The target is an NRDE family protein from a Candidatus Bathyarchaeota archaeon. Its site is the edge of a β-sheet, with neighbouring helices and loops, and the binder is a 75-residue minibinder. Every structure and binding effect here comes from computation, and none is an experimental measurement.

The target sequence: MCTLIVFYRLLEGFHVVAMHNRYARRGSFEEPPRVSKGRFKAYHPVDSSSKGTWVGFNEEGLFAAATDQHTGGPIHAYRSRGLLLLDILTGFSESSEAVDYVERELTKGYRRGNFIIADRKQAFHILKDERVEVTPIDPGVHVFTNLTLKGWVRTENVPEDLLKYVEMRRRRALELASQIEPKVVDRVIEELRRVASDHGEEPGRGSICYHGETGWYMSSSTIMAVAERLQNPLLSR

The starting binder: MLKFIKGRPGLIPAFRGGVVSILIWFNKNGPDEDDPEVDKMFDEILKNLDKMSEEELEKKVEELNKLVKEKEKKR

Predicted complex (target, then binder):
Amino acid sequence: MCTLIVFYRLLEGFHVVAMHNRYARRGSFEEPPRVSKGRFKAYHPVDSSSKGTWVGFNEEGLFAAATDQHTGGPIHAYRSRGLLLLDILTGFSESSEAVDYVERELTKGYRRGNFIIADRKQAFHILKDERVEVTPIDPGVHVFTNLTLKGWVRTENVPEDLLKYVEMRRRRALELASQIEPKVVDRVIEELRRVASDHGEEPGRGSICYHGETGWYMSSSTIMAVAERLQNPLLSR
Amino acid sequence: MLKFIKGRPGLIPAFRGGVVSILIWFNKNGPDEDDPEVDKMFDEILKNLDKMSEEELEKKVEELNKLVKEKEKKR
Repeated sequence: MCTLIVFYRLLEGFHVVAMHNRYARRGSFEEPPRVSKGRFKAYHPVDSSSKGTWVGFNEEGLFAAATDQHTGGPIHAYRSRGLLLLDILTGFSESSEAVDYVERELTKGYRRGNFIIADRKQAFHILKDERVEVTPIDPGVHVFTNLTLKGWVRTENVPEDLLKYVEMRRRRALELASQIEPKVVDRVIEELRRVASDHGEEPGRGSICYHGETGWYMSSSTIMAVAERLQNPLLSR
Repeated sequence: MLKFIKGRPGLIPAFRGGVVSILIWFNKNGPDEDDPEVDKMFDEILKNLDKMSEEELEKKVEELNKLVKEKEKKR
């Protein structure tokens, strides 16, 4: 389970500022952020079991993140979604090319999820559910959780309490994030740190900062500010 | 209830053309990490993010991560 907040092209100089609260089972382990090398250097935290990630950016300014899609679907997977995210971050500089790659990969039997891929010029949300749907992301404040509800998305097998709690988190996250003045990056990071720690008025499963009694709680928060590429090569000369 | 994430910050600076990209990771699986010394160092880095050279920032991040690691050993 996850809560992802993305400020896309709202801050001058930073085309992405984001917060990712990751909820995992107790006993799940993460490793500190590292640099992964491929065609491009990628910066990301690490899932100890898969050695994949759920959020990061690369030296070209490409941002990628993922959240689960809790509508059911297969429990067996061709490959970890976290390893797919590393392929994106180490292999691509342009979001449209990364999207084309991900669309082809998702035909191979991945678990359901939401992928957010952004560069300086454009950003996309890829929903993997019964189908794959790609939607452009406009400049603004965006919140992604564990239930993207498109008109064709079937929810009959989603527990009613899960629907309620995910919607509570989404609404609260959007409310708080929309109140942040998007001018100075260190202030936005500070305010997102506060949002990531929000327990709401009635602490529980619908909270952005969730401390479950059994099995599940927030395993980490990751906050990123991705600087725009400093120069167009023609202009930098 | 606490208003900030408790945990150990992990930072990786990424520099491109003198503009800083940053990733801040707070691990919540560890013990309660409300540590004034760690918090002070983190806040100093954040407040001066746009004022430090790449080398200076990397040095300060390394110092913070070392401090966090030492605090973990005592737990």

The binder's second strand pairs with the target around Ser221, Ile223 and Ala225. Each design mutates the best binder so far, called the parent sequence.

Binder Lys3 hydrogen-bonds through its backbone to target Ser197, while binder Leu23 sits among target Pro33, His44, Pro45, Phe57, Thr222 and Met224. Does K3F+L23M show enhanced affinity over the parent sequence?

Result: No, predicted affinity is comparable. Phe3 has no steady contact, but Met23 keeps all of leucine's partners, plausibly because it is similarly hydrophobic and close in size.

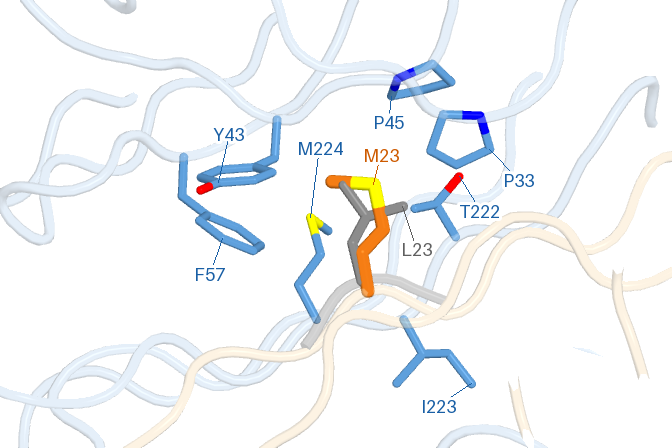
L23M near target Pro33, Phe57 and Met224, with the old side chain gray, the new one orange and target residues blue. The close-ups each come from a single predicted structure, whose polar contacts are dashed; only those that persist from model to model count as bonds in the text.

Binder Ile5, in the N-terminal loop, touches target Ala196, Ser197 and Ser221. Does I5V compromise binding?

Result: No, it is predicted to match the parent sequence. Valine packs only against Ala196 but keeps the backbone hydrogen bond to Ser197, suggesting the lost packing matters little.

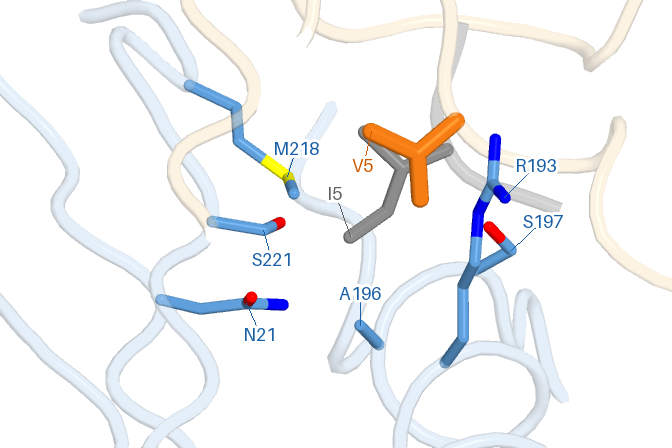
I5V beside target Ala196, Ser197 and Ser221.

On the second strand, binder Phe26 lies against target Arg193 and Ser221 and pairs with the Ser221 backbone. Is F26L likely to reinforce the interaction?

Result: No, the model leaves it about as it is. Leucine loses Arg193 but keeps both the pairing and the packing with Ser221, so an aromatic ring seems dispensable.

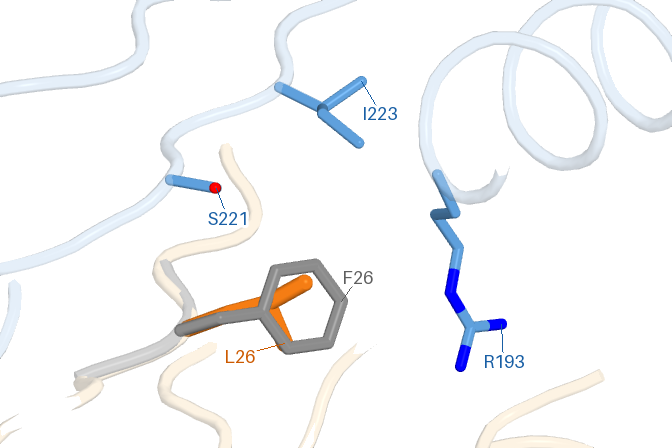
F26L with target Arg193, Ser221 and Ile223.

Just past that strand, binder Lys28 rests on target Met218 and Ser219 and pairs with the Ser219 backbone. Would you expect K28L to loosen the binder's hold?

Result: No, the predicted hold tightens. Leucine retains these contacts and adds target Ser220. Lysine had no salt bridge here, so an uncharged, hydrophobic side chain probably suits the surface better. K28L is carried forward.

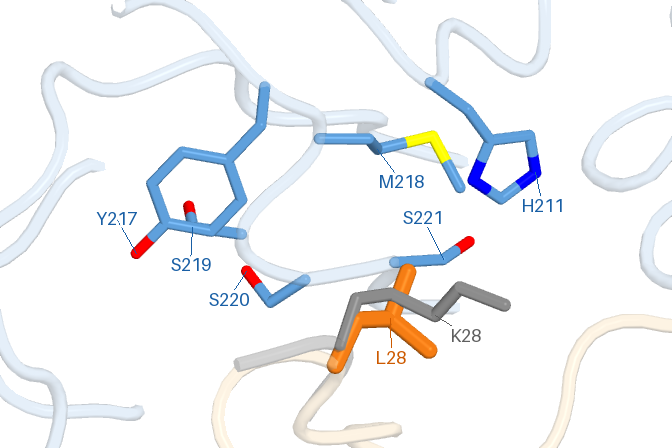
K28L against target Met218, Ser219 and Ser220.

Binder Ile12, on the first strand, contacts target Pro33, Arg34 and Tyr43; binder Asn29 hydrogen-bonds to target Tyr217 and the Ser28 backbone. Briefly, what does I12K+N29D do to binding?

Result: It impairs it in the prediction. Lys12 trades Arg34 for Val35, and Asp29 loses the Ser28 bond. A positive charge near arginine could be costly, as could losing asparagine's hydrogen-bond donor, but the two cannot be separated.

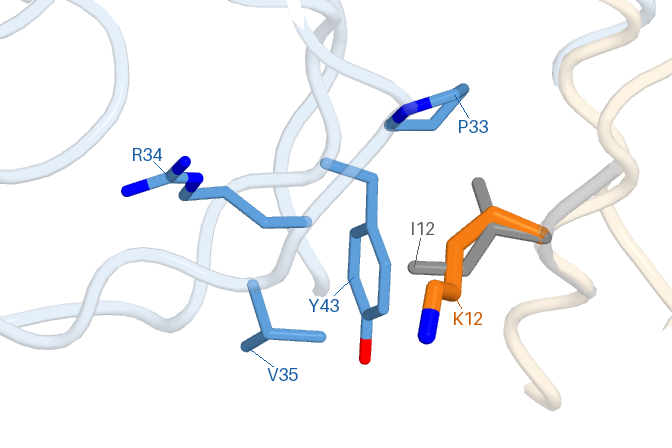
I12K among target Pro33, Arg34, Val35 and Tyr43.

Binder Met1 has no steady contact, and binder Ile22 pairs with the backbone of target Ala225. Does M1G+I22M enhance affinity?

Result: No, predicted affinity is diminished. Gly1 makes no steady contact either, and Met22 keeps the pairing, so the contacts do not explain the drop. Isoleucine's stronger preference for strands is one possibility.

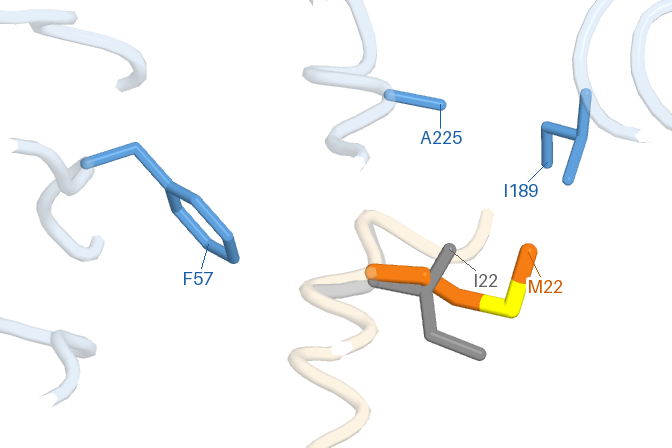
I22M near target Phe57, Ile189 and Ala225.

Binder Gly10, on the first strand, only grazes target Pro33, and binder Phe42, in the helix, only grazes target Arg193. Does G10Y+F42L compromise binding?

Result: No, it is a large predicted improvement. Tyr10 lies against target Pro32 and Pro33, while Leu42 remains marginal. Binder Arg16 and Asp39 also gain salt bridges to target Glu59 and Arg193, respectively. Aromatic rings pack well on proline, an appealing explanation, but neither mutation is tested alone. Both join the parent sequence.

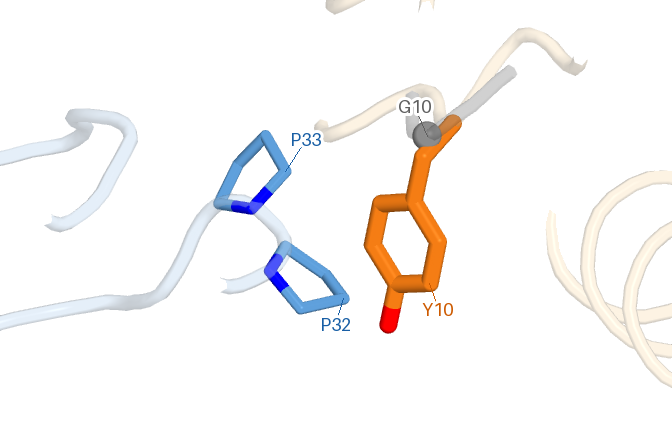
G10Y beside target Pro32 and Pro33.

In the turn between the strands, binder Gly17 has only faint contact with target Leu230. Is G17E likely to reinforce the interaction?

Result: No, the computed interaction is much the same. Glutamate brushes target Arg229, Leu230, Asn232 and Leu235 without forming a salt bridge, and probably stays mostly in solvent.

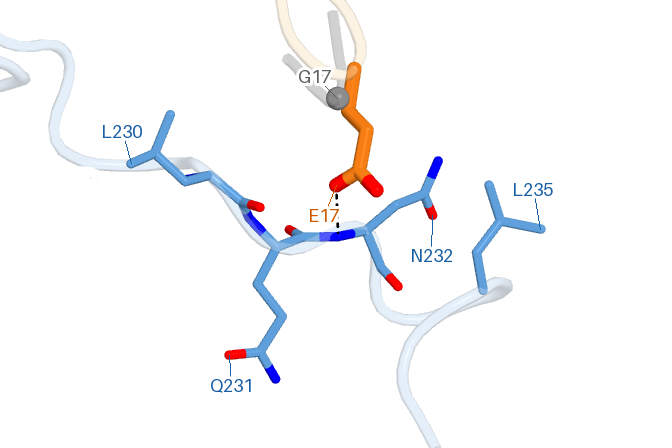
G17E near target Leu230, Asn232 and Leu235.

In the current parent sequence, binder Lys3 just reaches target Ser197. Would you expect K3F alone to loosen the hold?

Result: No, the predicted hold is unchanged. Phenylalanine merely skims target Arg194 and Ser197, apparently finding nowhere to bury its ring.

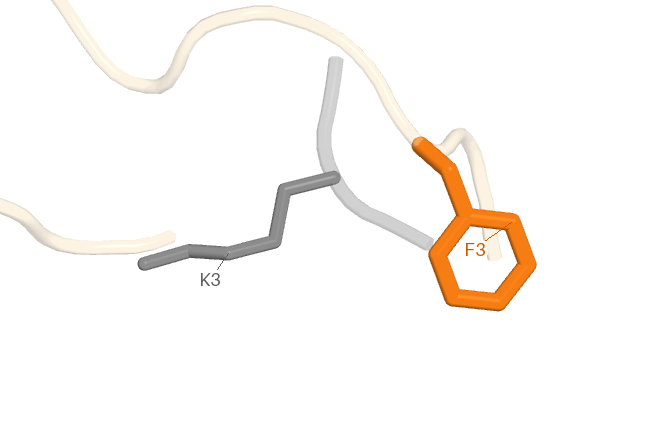
K3F, with no target residue near enough to be drawn.

Return to binder Ile12, resting on target Pro33, Arg34 and Tyr43. What does I12L do to binding?

Result: It has no clear predicted effect. Leucine keeps those partners and adds target Val35, so the patch seems to accept either hydrophobic shape.

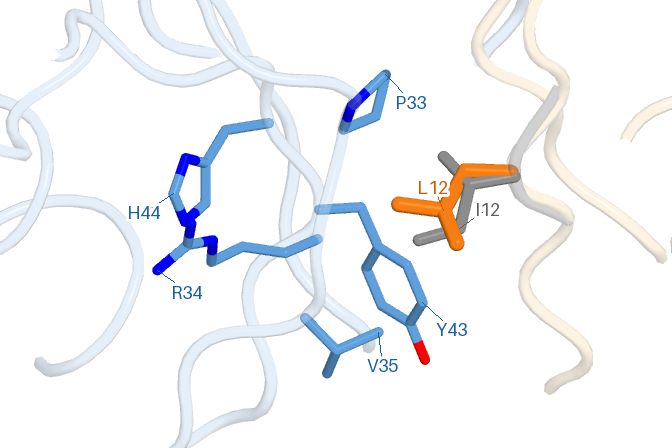
I12L with target Pro33, Arg34, Val35 and Tyr43.

On the second strand, binder Ser21 fits against target Phe57 and Val226 and hydrogen-bonds to the Ala227 backbone. Does S21Y enhance affinity?

Result: No, predicted affinity is greatly diminished. Tyrosine touches all three residues but loses the hydrogen bond. Its ring probably crowds a spot where serine's small hydroxyl can reach the backbone.

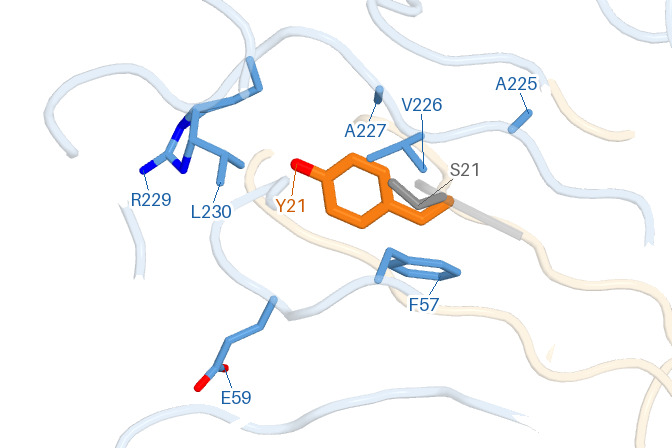
S21Y among target Phe57, Val226 and Ala227.

Binder Leu23 now nestles among target Pro33, Pro45, Phe57, Thr222 and Met224. Does L23E compromise binding?

Result: Yes, severely in the prediction. The complex cannot be modelled with confidence, so there are no new contacts to read. Burying a carboxylate in this largely nonpolar pocket is the likely problem.

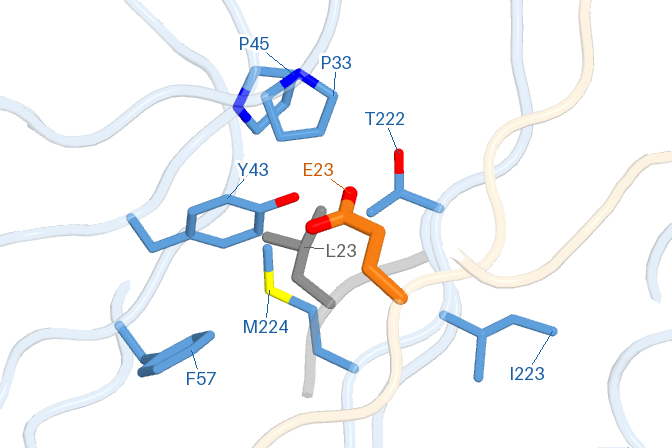
L23E with target Pro33, Phe57 and Met224.

Binder Phe4, in the N-terminal loop, leans on target Arg194, and binder Gly17 sits at the fringe of target Leu230. Is F4L+G17E likely to reinforce the interaction?

Result: No, it is predicted to stay about the same. Leu4 still meets Arg194, and Glu17 only brushes target Arg229. Either hydrophobic side chain can apparently rest against the arginine.

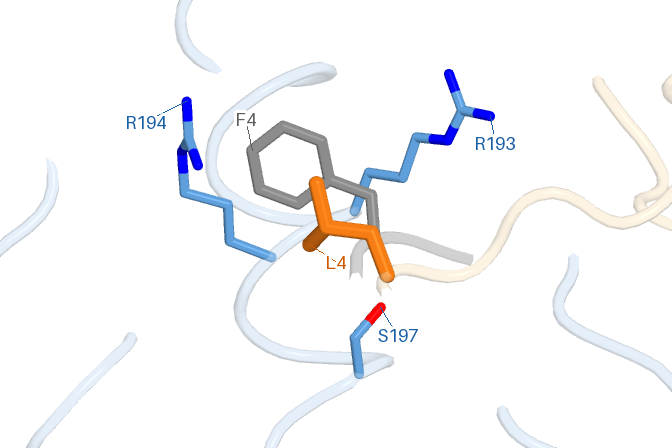
F4L near target Arg193, Arg194 and Ser197.

Consider binder Phe26 again, lying against target Arg193 and Ser221. Would you expect F26V to loosen the hold?

Result: Yes, the predicted hold loosens. Valine keeps the backbone pairing but packs against neither residue. Leucine still reached Ser221 and was tolerated, so valine is probably too short.

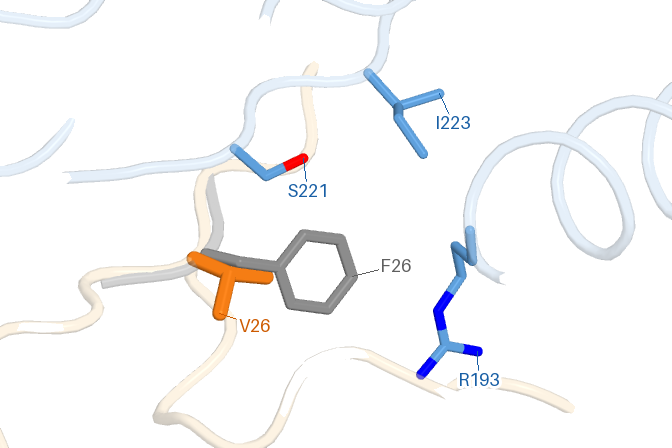
F26V with target Arg193, Ser221 and Ile223.

Take binder Leu23 in its pocket, lined by target residues including Pro33, Phe57 and Met224. What does L23A do to binding?

Result: It has little predicted effect, although alanine touches only Met224. Set beside the glutamate design, this suggests that the pocket tolerates empty space much better than charge.

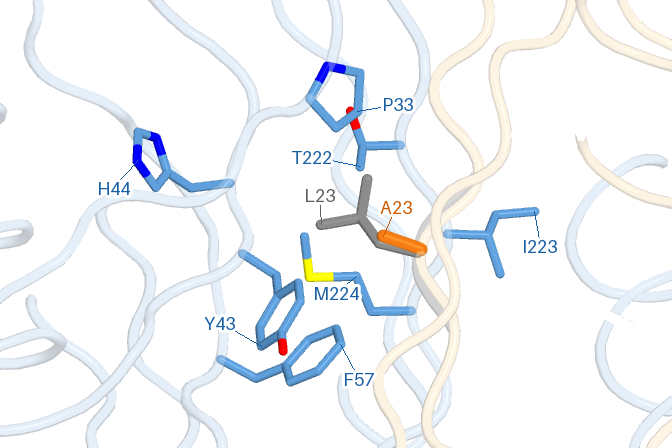
L23A near target Pro33, Phe57 and Met224.

Binder Ser21 hydrogen-bonds to target Ala227, and both it and binder Leu23 contact target Phe57. Does S21M+L23W enhance affinity?

Result: No, predicted affinity falls sharply, and no reliable bound arrangement emerges. Two larger side chains may overfill this face of the strand, and methionine lacks serine's hydroxyl. Either mutation, or both, could be responsible.

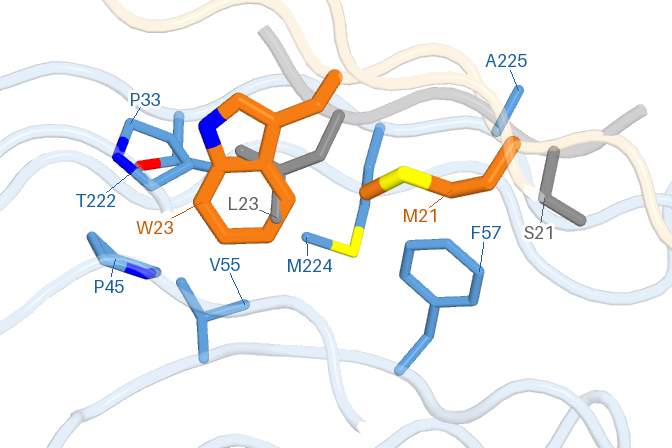
S21M+L23W near target Pro33, Phe57, Met224 and Ala225.

Binder Glu33, in the loop after the second strand, has no steady contact with the target. Does E33I compromise binding?

Result: No, it is a predicted improvement. Isoleucine makes no steady contact either, so direct contacts cannot explain it. Elsewhere, binder Lys3 gains a backbone hydrogen bond to target Ser197, binder Ile5 shifts its own from Ser197 to Arg193, and binder Phe4 meets target Glu190. The effect may be indirect. E33I is carried forward.

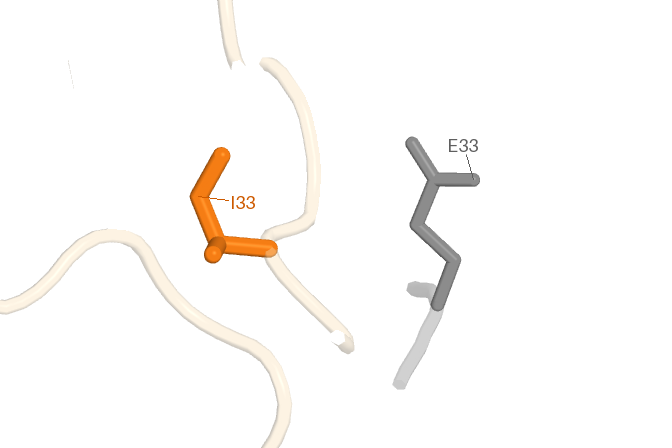
E33I, with the old binder overlaid on the new pose and no target residue near enough to be drawn.

Near the N-terminus, binder Leu2 makes slight contact with target Arg194. Is L2E likely to reinforce the interaction?

Result: No, the prediction is about level with the parent sequence. Glutamate forms a salt bridge with Arg194 but also approaches target Glu191, so attraction and repulsion may cancel.

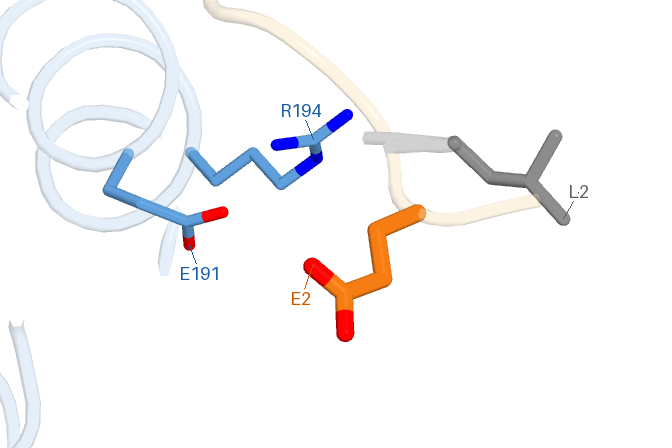
L2E with target Glu191 and Arg194.

The best design overall carries G10Y+K28L+E33I+F42L. It is predicted to bind far better than the starting binder, and its interface is modelled with confidence.

Its sequence: MLKFIKGRPYLIPAFRGGVVSILIWFNLNGPDIDDPEVDKMLDEILKNLDKMSEEELEKKVEELNKLVKEKEKKR

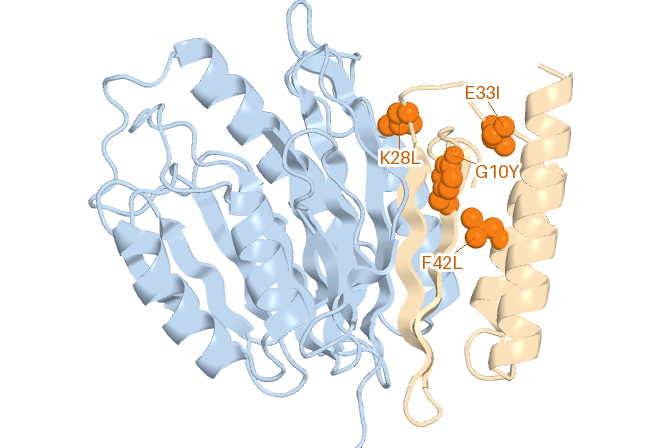
The final complex, with the target pale blue, the binder pale orange and the side chains that differ from the start as orange spheres.

What, then, does this target want? The predictions favor a binder whose residues 22, 24, 26 and 28 pair with the backbones of target Ala225, Ile223, Ser221 and Ser219. Along that stretch, they favor a small hydrogen-bonding serine at 21, a nonpolar side chain at 23 (alanine, leucine or methionine), phenylalanine or leucine at 26, and leucine over lysine at 28. Binder Trp25, never varied, covers target Glu30 through Pro33.

On the first strand, they favor isoleucine or leucine at 12, and tyrosine at 10 over the target's prolines, though that gain is shared with Leu42. Binder Arg16 and Asp39 supply modelled salt bridges at the margins, and isoleucine at 33 helps for unclear reasons.

The predictions disfavor bulk at 21, a negative charge at 23 and a side chain as short as valine at 26, along with the pairs I12K+N29D, M1G+I22M and S21M+L23W. The mutations tried at binder positions 2 to 5 and 17 make little predicted difference.